The target is a CABIT domain-containing protein from rainbow trout (Oncorhynchus mykiss), possibly a single domain of it: MTEVKRFLSLDLSLDYPGLFRIVDDKRPYTSIQEIVDSVRISPECLGQPEFYCPEKLQLPEGTIQAEESFRLTAIRTEHGDSHVDCEVTRKDSKHIFTVKLSHTGEFYECADDQFYTLGELVEWKMRKGRKRTVTWLC

The starting binder is a nanobody of 118 residues: EVQLQESGGGLVQAGGSLRLSCAASGSNFSTDRFGWYRQAPGKQREVVAVILSDGRAVYVDSVKGRFTISRDNAKNTVYLQMNSLKPEDTAVYYCNVGPGPARPKAEWGKGTLVTVSS

Co-folded model of the target and the binder:
Amino acid sequence: MTEVKRFLSLDLSLDYPGLFRIVDDKRPYTSIQEIVDSVRISPECLGQPEFYCPEKLQLPEGTIQAEESFRLTAIRTEHGDSHVDCEVTRKDSKHIFTVKLSHTGEFYECADDQFYTLGELVEWKMRKGRKRTVTWLC
Amino acid sequence: EVQLQESGGGLVQAGGSLRLSCAASGSNFSTDRFGWYRQAPGKQREVVAVILSDGRAVYVDSVKGRFTISRDNAKNTVYLQMNSLKPEDTAVYYCNVGPGPARPKAEWGKGTLVTVSS
Repeated sequence: MTEVKRFLSLDLSLDYPGLFRIVDDKRPYTSIQEIVDSVRISPECLGQPEFYCPEKLQLPEGTIQAEESFRLTAIRTEHGDSHVDCEVTRKDSKHIFTVKLSHTGEFYECADDQFYTLGELVEWKMRKGRKRTVTWLC
Repeated sequence: EVQLQESGGGLVQAGGSLRLSCAASGSNFSTDRFGWYRQAPGKQREVVAVILSDGRAVYVDSVKGRFTISRDNAKNTVYLQMNSLKPEDTAVYYCNVGPGPARPKAEWGKGTLVTVSS
């Protein structure tokens, strides 16, 4: 199939026996707050997304390097000021960086190369304010 | 901190069978979801099969009826039984553990080579 000009709406059951991959999302986020508003953050959350910046992120604890991936592990609020913990895994260890929610920049979601059932997509990958495109295999 | 070790790859004639194993250490195996992926030379890695924590298996069409994914929670091991092998099944096969309750992101094994000769 070279190119499809028409859209097809399908009703699929959650136990549909196909596998789906999320198409890479190239739309940047402009602040940590925007990321926090769009994803579920929990140390036990299935399929938590990772993010990266094309430019390095300079923080008091050190630097998250350009193109280095990080994930959001916790949101903490002190005296009305909210921060997020960003976890970076480097070859031998995990490093935690604390970033203000108001921190602005250019943030991209890392590609998710896993395949999911439809039930897993609905349960784990729903996002506020962003529609997603998937590649599907039967 | 999960480690995945694939084994069972090798050279086999078309029509033959192989059983791949993936030993998982350092995991909450019974709650994790696992998958087998493969990567042929010059191609992108592709999914072959996944197995959910409750044992439900899902396959891509190209392997349905020929491959069976299974798990043994007592041995912390995932298997891929590959029957009726074809030359186009030649690839490095990777197991992975997908994201789960105790696992923030997927972890991958180092792969095992399967070569199917005609």

Residues are numbered sequentially along each chain, without an antibody numbering scheme. Every structure and every effect on binding described here comes from a computer prediction, not a measurement.

The site centres on target Q114 and F115. The nanobody's N96 hydrogen bonds to that glutamine, while its R33 and Y37 bond to the phenylalanine's backbone. On one side, binder V47, V50 and V58 gather around target L19. On the other, the CDR3 loop reaches target L46, E50 and R71. Each design is made from the best one so far, called the template, and its edits are kept only if it does better.

## Design 1: P99->R

The CDR3 edit P99->R makes the modelled interaction weaker. The proline rests against target L46, and with arginine the nanobody cannot be placed reliably. A flexible, charged side chain is probably a poor substitute for a rigid ring beside a leucine.

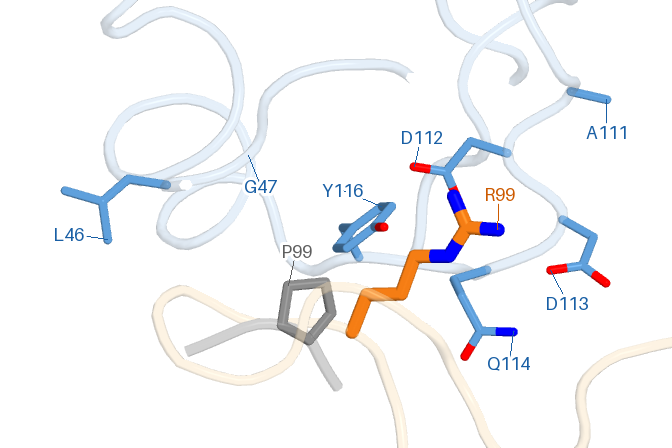
P99->R near target L46, G47 and Y116, with the old side chain in gray, the new one in orange and target residues in blue. The close-ups each come from a single predicted structure, whose polar contacts are dashed; the text goes by what most predictions agree on, which may be fewer bonds.

## Design 2: V58->S and P104->R

With V58->S in CDR2 and P104->R in CDR3, predicted affinity falls. In the template, the valine touches target P17 and L19, and the proline touches target R71. The new pose is uncertain. Lost hydrophobic contact or repulsion between arginines could be responsible.

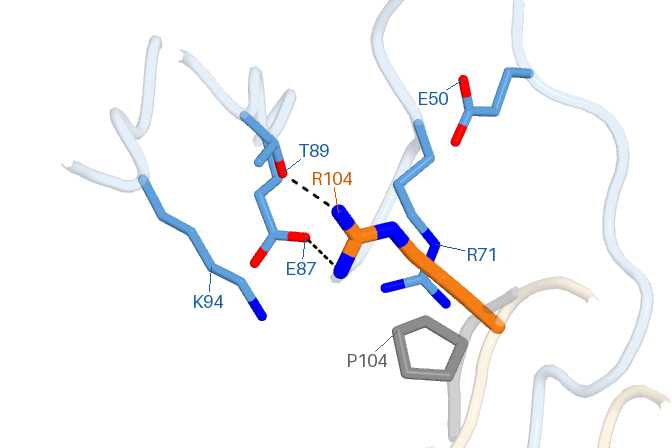
P104->R beside target E50, R71 and E87.

## Design 3: D32->Y and R56->I

Pairing D32->Y in CDR1 with R56->I in CDR2 leaves predicted affinity about level, so neither is kept. Position 32 makes no consistent contact before or after. Isoleucine gives up the arginine's hydrogen bond to the backbone of target D15, which suggests that this bond matters little.

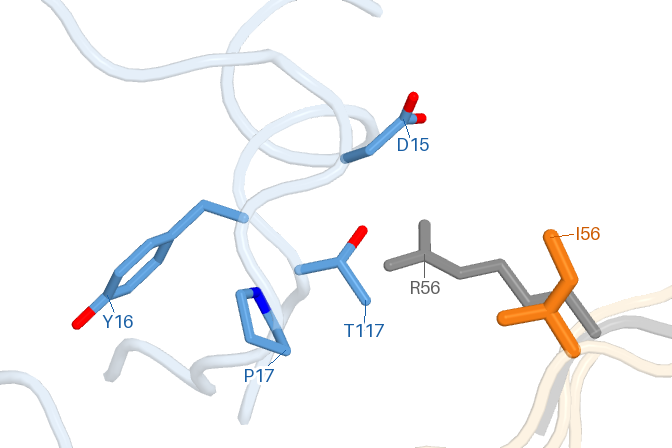
R56->I near target D15, Y16 and P17.

## Design 4: Y59->L and P104->W

The design carrying Y59->L in CDR2 and P104->W outperforms the template in silico and replaces it. Tryptophan keeps the proline's contact with target R71 and also covers target E50, although binder K105 loses its salt bridge to that glutamate here. Leucine drops the tyrosine's faint contacts with target P17 and C138. A broad aromatic ring lying against long charged side chains is a plausible source of the gain, but this design cannot separate the edits.

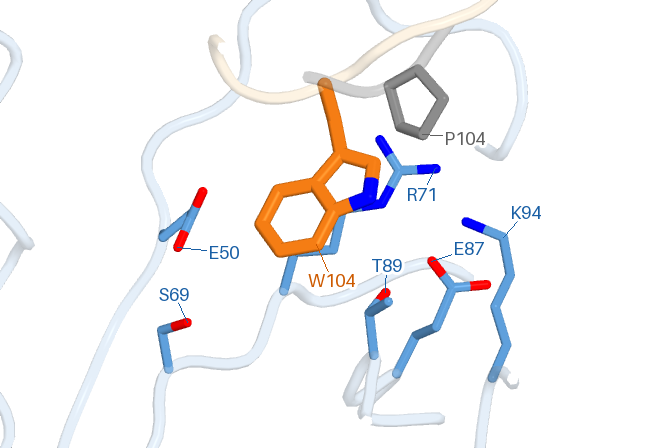
P104->W among target E50, R71 and E87.

## Design 5: R33->M

R33->M in CDR1 makes the modelled interaction stronger and joins the template. Arginine forms a salt bridge with target E120, bonds to the backbone of target F115 and leans on target W124. Methionine only grazes this patch, so the local contacts do not explain the gain. It may let the nanobody settle differently: binder R45 now pairs with target D113, binder V47 reaches target L137, and binder R56 bonds to the backbone of target P17.

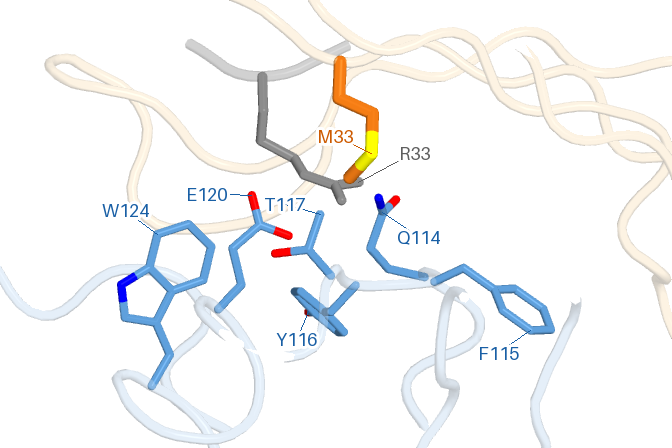
R33->M facing target F115, E120 and W124.

## Design 6: A106->P

After A106->P in CDR3, predicted affinity falls sharply. Both residues sit against target Q114, so the contacts offer no explanation. Proline restricts the backbone and removes its amide hydrogen, which may disturb the end of the loop.

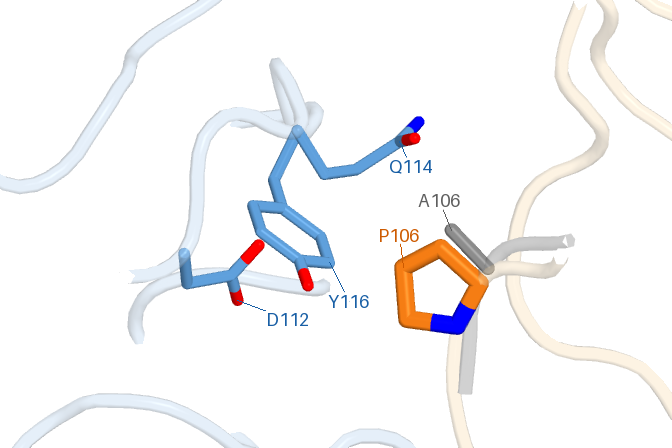
A106->P next to target D112, Q114 and Y116.

## Design 7: G100->N

The CDR3 edit G100->N underperforms badly in silico. Glycine brushes target L46, and asparagine brushes target W124 as well, while the neighbouring binder prolines gain contacts. The cost may instead lie in loop shape, since glycine allows bends that other residues find harder.

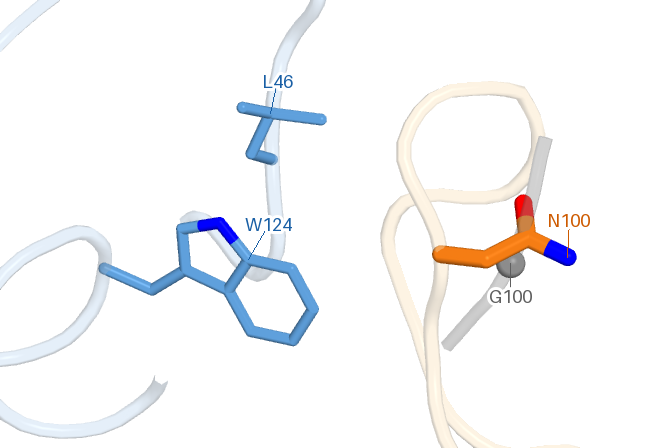
G100->N near target L46 and W124.

## Design 8: M33->I

With M33->I, the modelled interaction gets much weaker. Methionine's light contacts with target Q114, F115, Y116 and E120 disappear. Hydrophobicity alone seems insufficient here, and a slender, flexible chain may fit where one branched near the backbone does not.

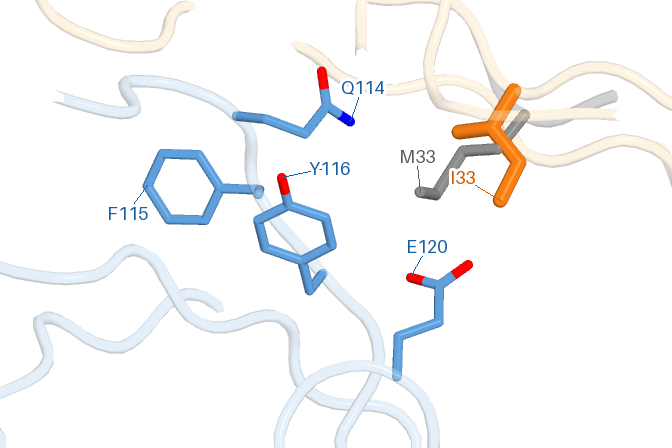
M33->I beside target Q114, F115, Y116 and E120.

## Design 9: W104->R

W104->R brings a steep fall in predicted affinity. In the current template, tryptophan lies across target Q48, E50 and R71, and its backbone bonds to that of target G47. Arginine retains only the contact with target R71, putting like charges close together. Lost coverage and repulsion probably both contribute.

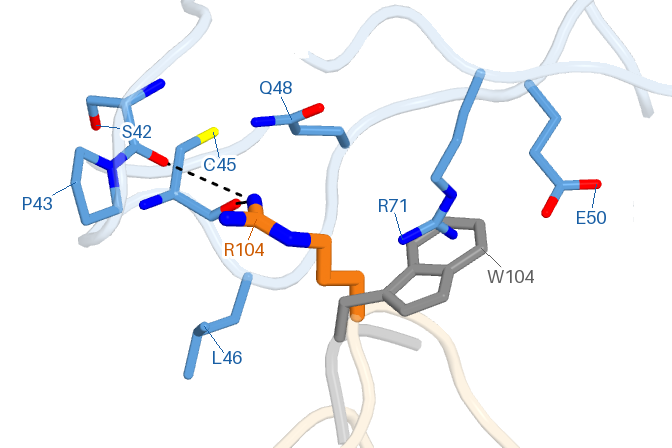
W104->R near target Q48, E50 and R71.

## Design 10: M33->R and W104->P

Restoring two starting residues through M33->R and W104->P weakens the modelled interaction. Arginine recovers its bonds to target F115 and E120, while proline touches only target R71. Binder V47 and R56 also let go of target L137 and P17, respectively. The recovered polar bonds apparently do not make up for these losses.

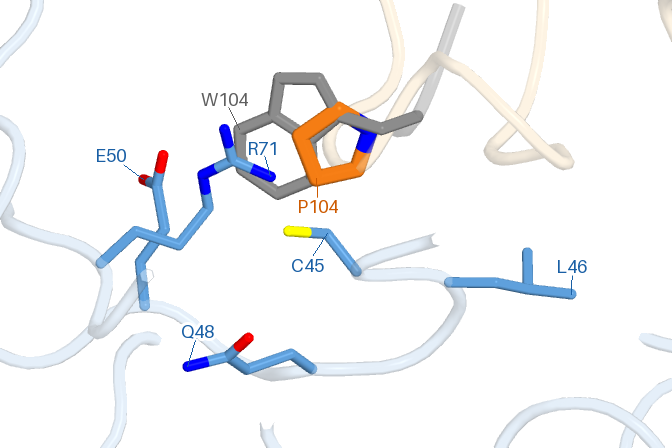
W104->P beside target Q48, E50 and R71.

## Design 11: M33->R and A106->S

Together, M33->R and A106->S underperform by a wide margin in silico. Arginine again pairs with target E120, and serine adds a hydrogen bond to target Q114. However, the pose shifts, and the same contacts with target L137 and P17 are lost. The extra bonds may come at the expense of overall fit, though neither edit can be blamed alone.

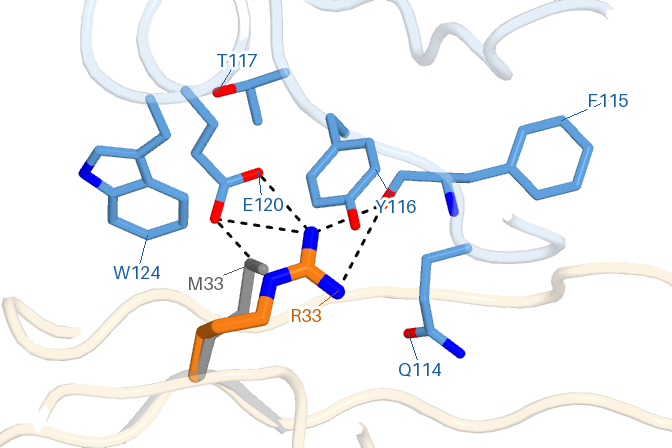
M33->R near target F115, E120 and W124, with the old binder laid onto the new pose.

## Design 12: N96->Q

Lengthening a CDR3 side chain with N96->Q lowers predicted affinity greatly. The hydrogen bond to target Q114 survives, but binder R56 leaves target P17 and binder W104 leaves target Q48. Keeping the bond with a longer side chain may push other parts of the interface out of position.

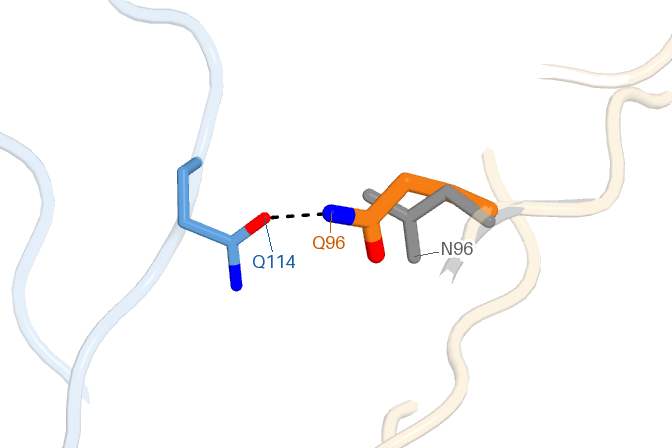
N96->Q facing target Q114.

## Design 13: G98->E

With G98->E in CDR3, the modelled interaction is far weaker. Glycine just reaches target Q114, and the glutamate design has no dependable pose. There may be too little room for a charged side chain so near the centre of the site.

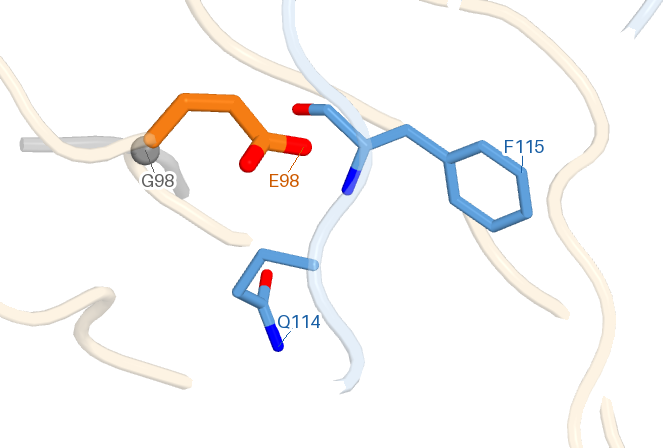
G98->E next to target Q114 and F115.

## Design 14: W104->T

W104->T strongly underperforms the template in silico. Threonine keeps the backbone bond to target G47 and the contact with target R71, but misses target Q48 and E50. Because this single edit adds no charge, it points to the value of tryptophan's broad surface.

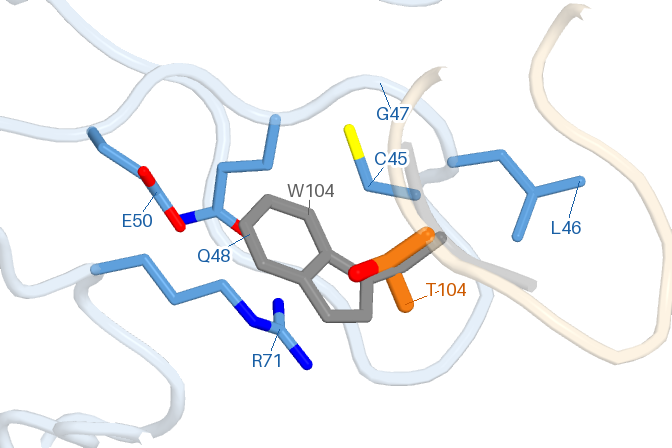
W104->T among target G47, Q48, E50 and R71.

## Design 15: L52->V

Predicted affinity falls with L52->V in CDR2. Both side chains make only glancing contact with target L19 and T117, so the contacts leave this result unexplained.

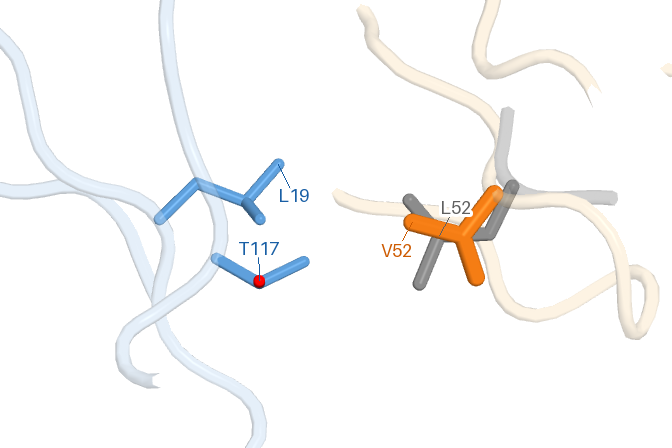
L52->V near target L19 and T117.

## Design 16: W104->R and K105->R

Combining W104->R and K105->R makes the modelled interaction much weaker. Binder R105 preserves the salt bridge to target E50 that lysine makes in the current template. Binder R104 bonds to the backbones of target P43 and G47 but loses tryptophan's packing. That loss is a likely cause, since W104->R also fares poorly alone.

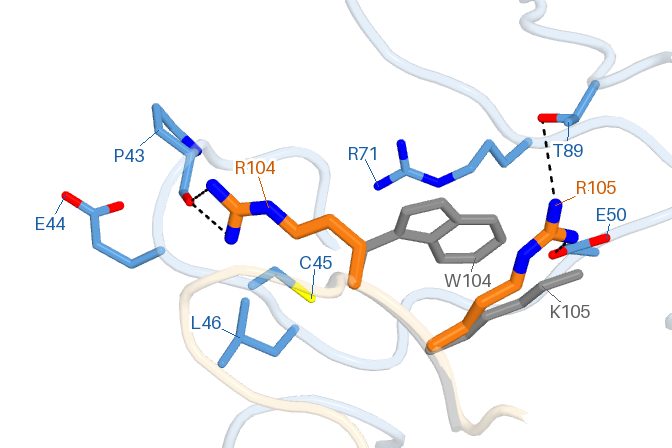
W104->R and K105->R near target P43, E50 and R71.

## Design 17: V50->E and R56->S

The CDR2 edits V50->E and R56->S cause a large fall in predicted affinity. In the template, valine touches target L19 and arginine bonds to the backbone of target P17. The new design has no reliable placement. Burying a charge against leucine is probably costly, although losing the arginine may also matter.

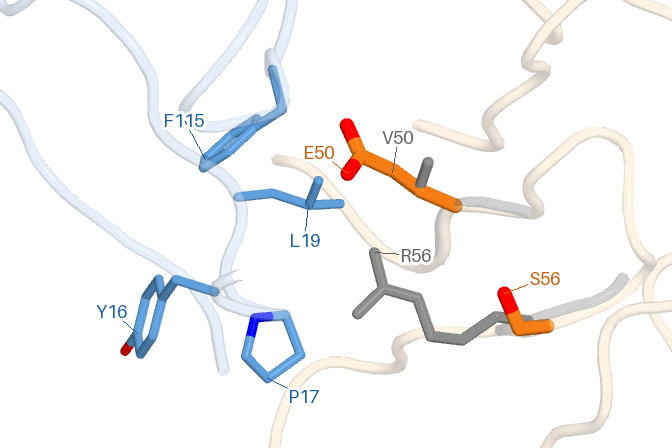
V50->E and R56->S near target P17, L19 and F115, with the variant laid onto the earlier design's pose.

## Design 18: V50->I and L59->Y

With V50->I and L59->Y, predicted affinity rises, and both edits are kept. Isoleucine holds valine's contact with target L19 and extends to target F115. Position 59 only skims target L137 with either residue. Better filling of the hydrophobic patch is a plausible explanation, but neither edit is tested alone.

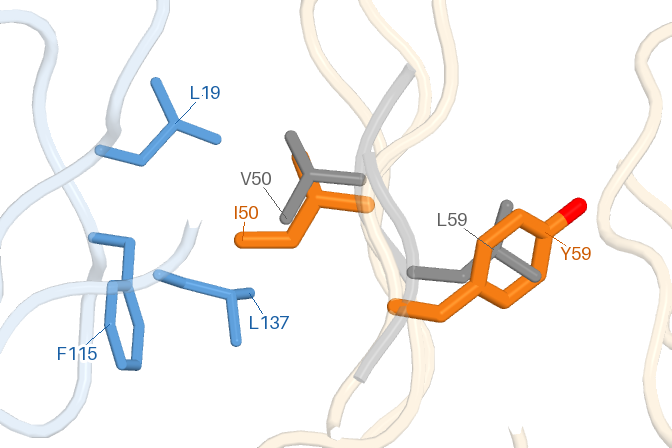
V50->I and L59->Y beside target L19, F115 and L137.

## What this target wants

The best design overall is design 18: EVQLQESGGGLVQAGGSLRLSCAASGSNFSTDMFGWYRQAPGKQREVVAIILSDGRAVYVDSVKGRFTISRDNAKNTVYLQMNSLKPEDTAVYYCNVGPGPARWKAEWGKGTLVTVSS

It differs from the start by R33->M, V50->I and P104->W, with position 59 back to tyrosine. It far outperforms the starting nanobody in silico, and its interface is predicted with moderate confidence.

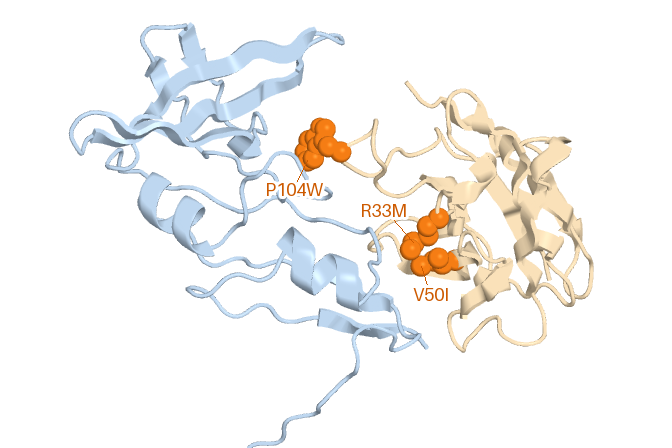
The final complex, with the target in pale blue, the binder in pale orange and side chains that differ from the start as orange spheres.

The predictions favor a binder that meets target L19, F115 and L137 with hydrophobic side chains, here V47, I50, L52 and V58. At the centre, they favor a short amide at binder position 96 for target Q114, and flexible methionine over arginine or isoleucine at 33. At 104 they favor tryptophan, spread across target Q48, E50 and R71. Polar contacts complete the modelled interface, though their individual worth is untested: binder Y37 and R56 bond to the backbones of target F115 and P17, and binder R45 and K105 pair with target D113 and E50.

The predictions also favor leaving the compact CDR3 residues G98, P99, G100 and A106 in place. They argue against arginine or a small residue opposite target R71, a shorter side chain at binder position 52, and probably any charge against target L19. An added hydrogen bond or salt bridge is not enough to raise predicted affinity here if the surrounding fit suffers.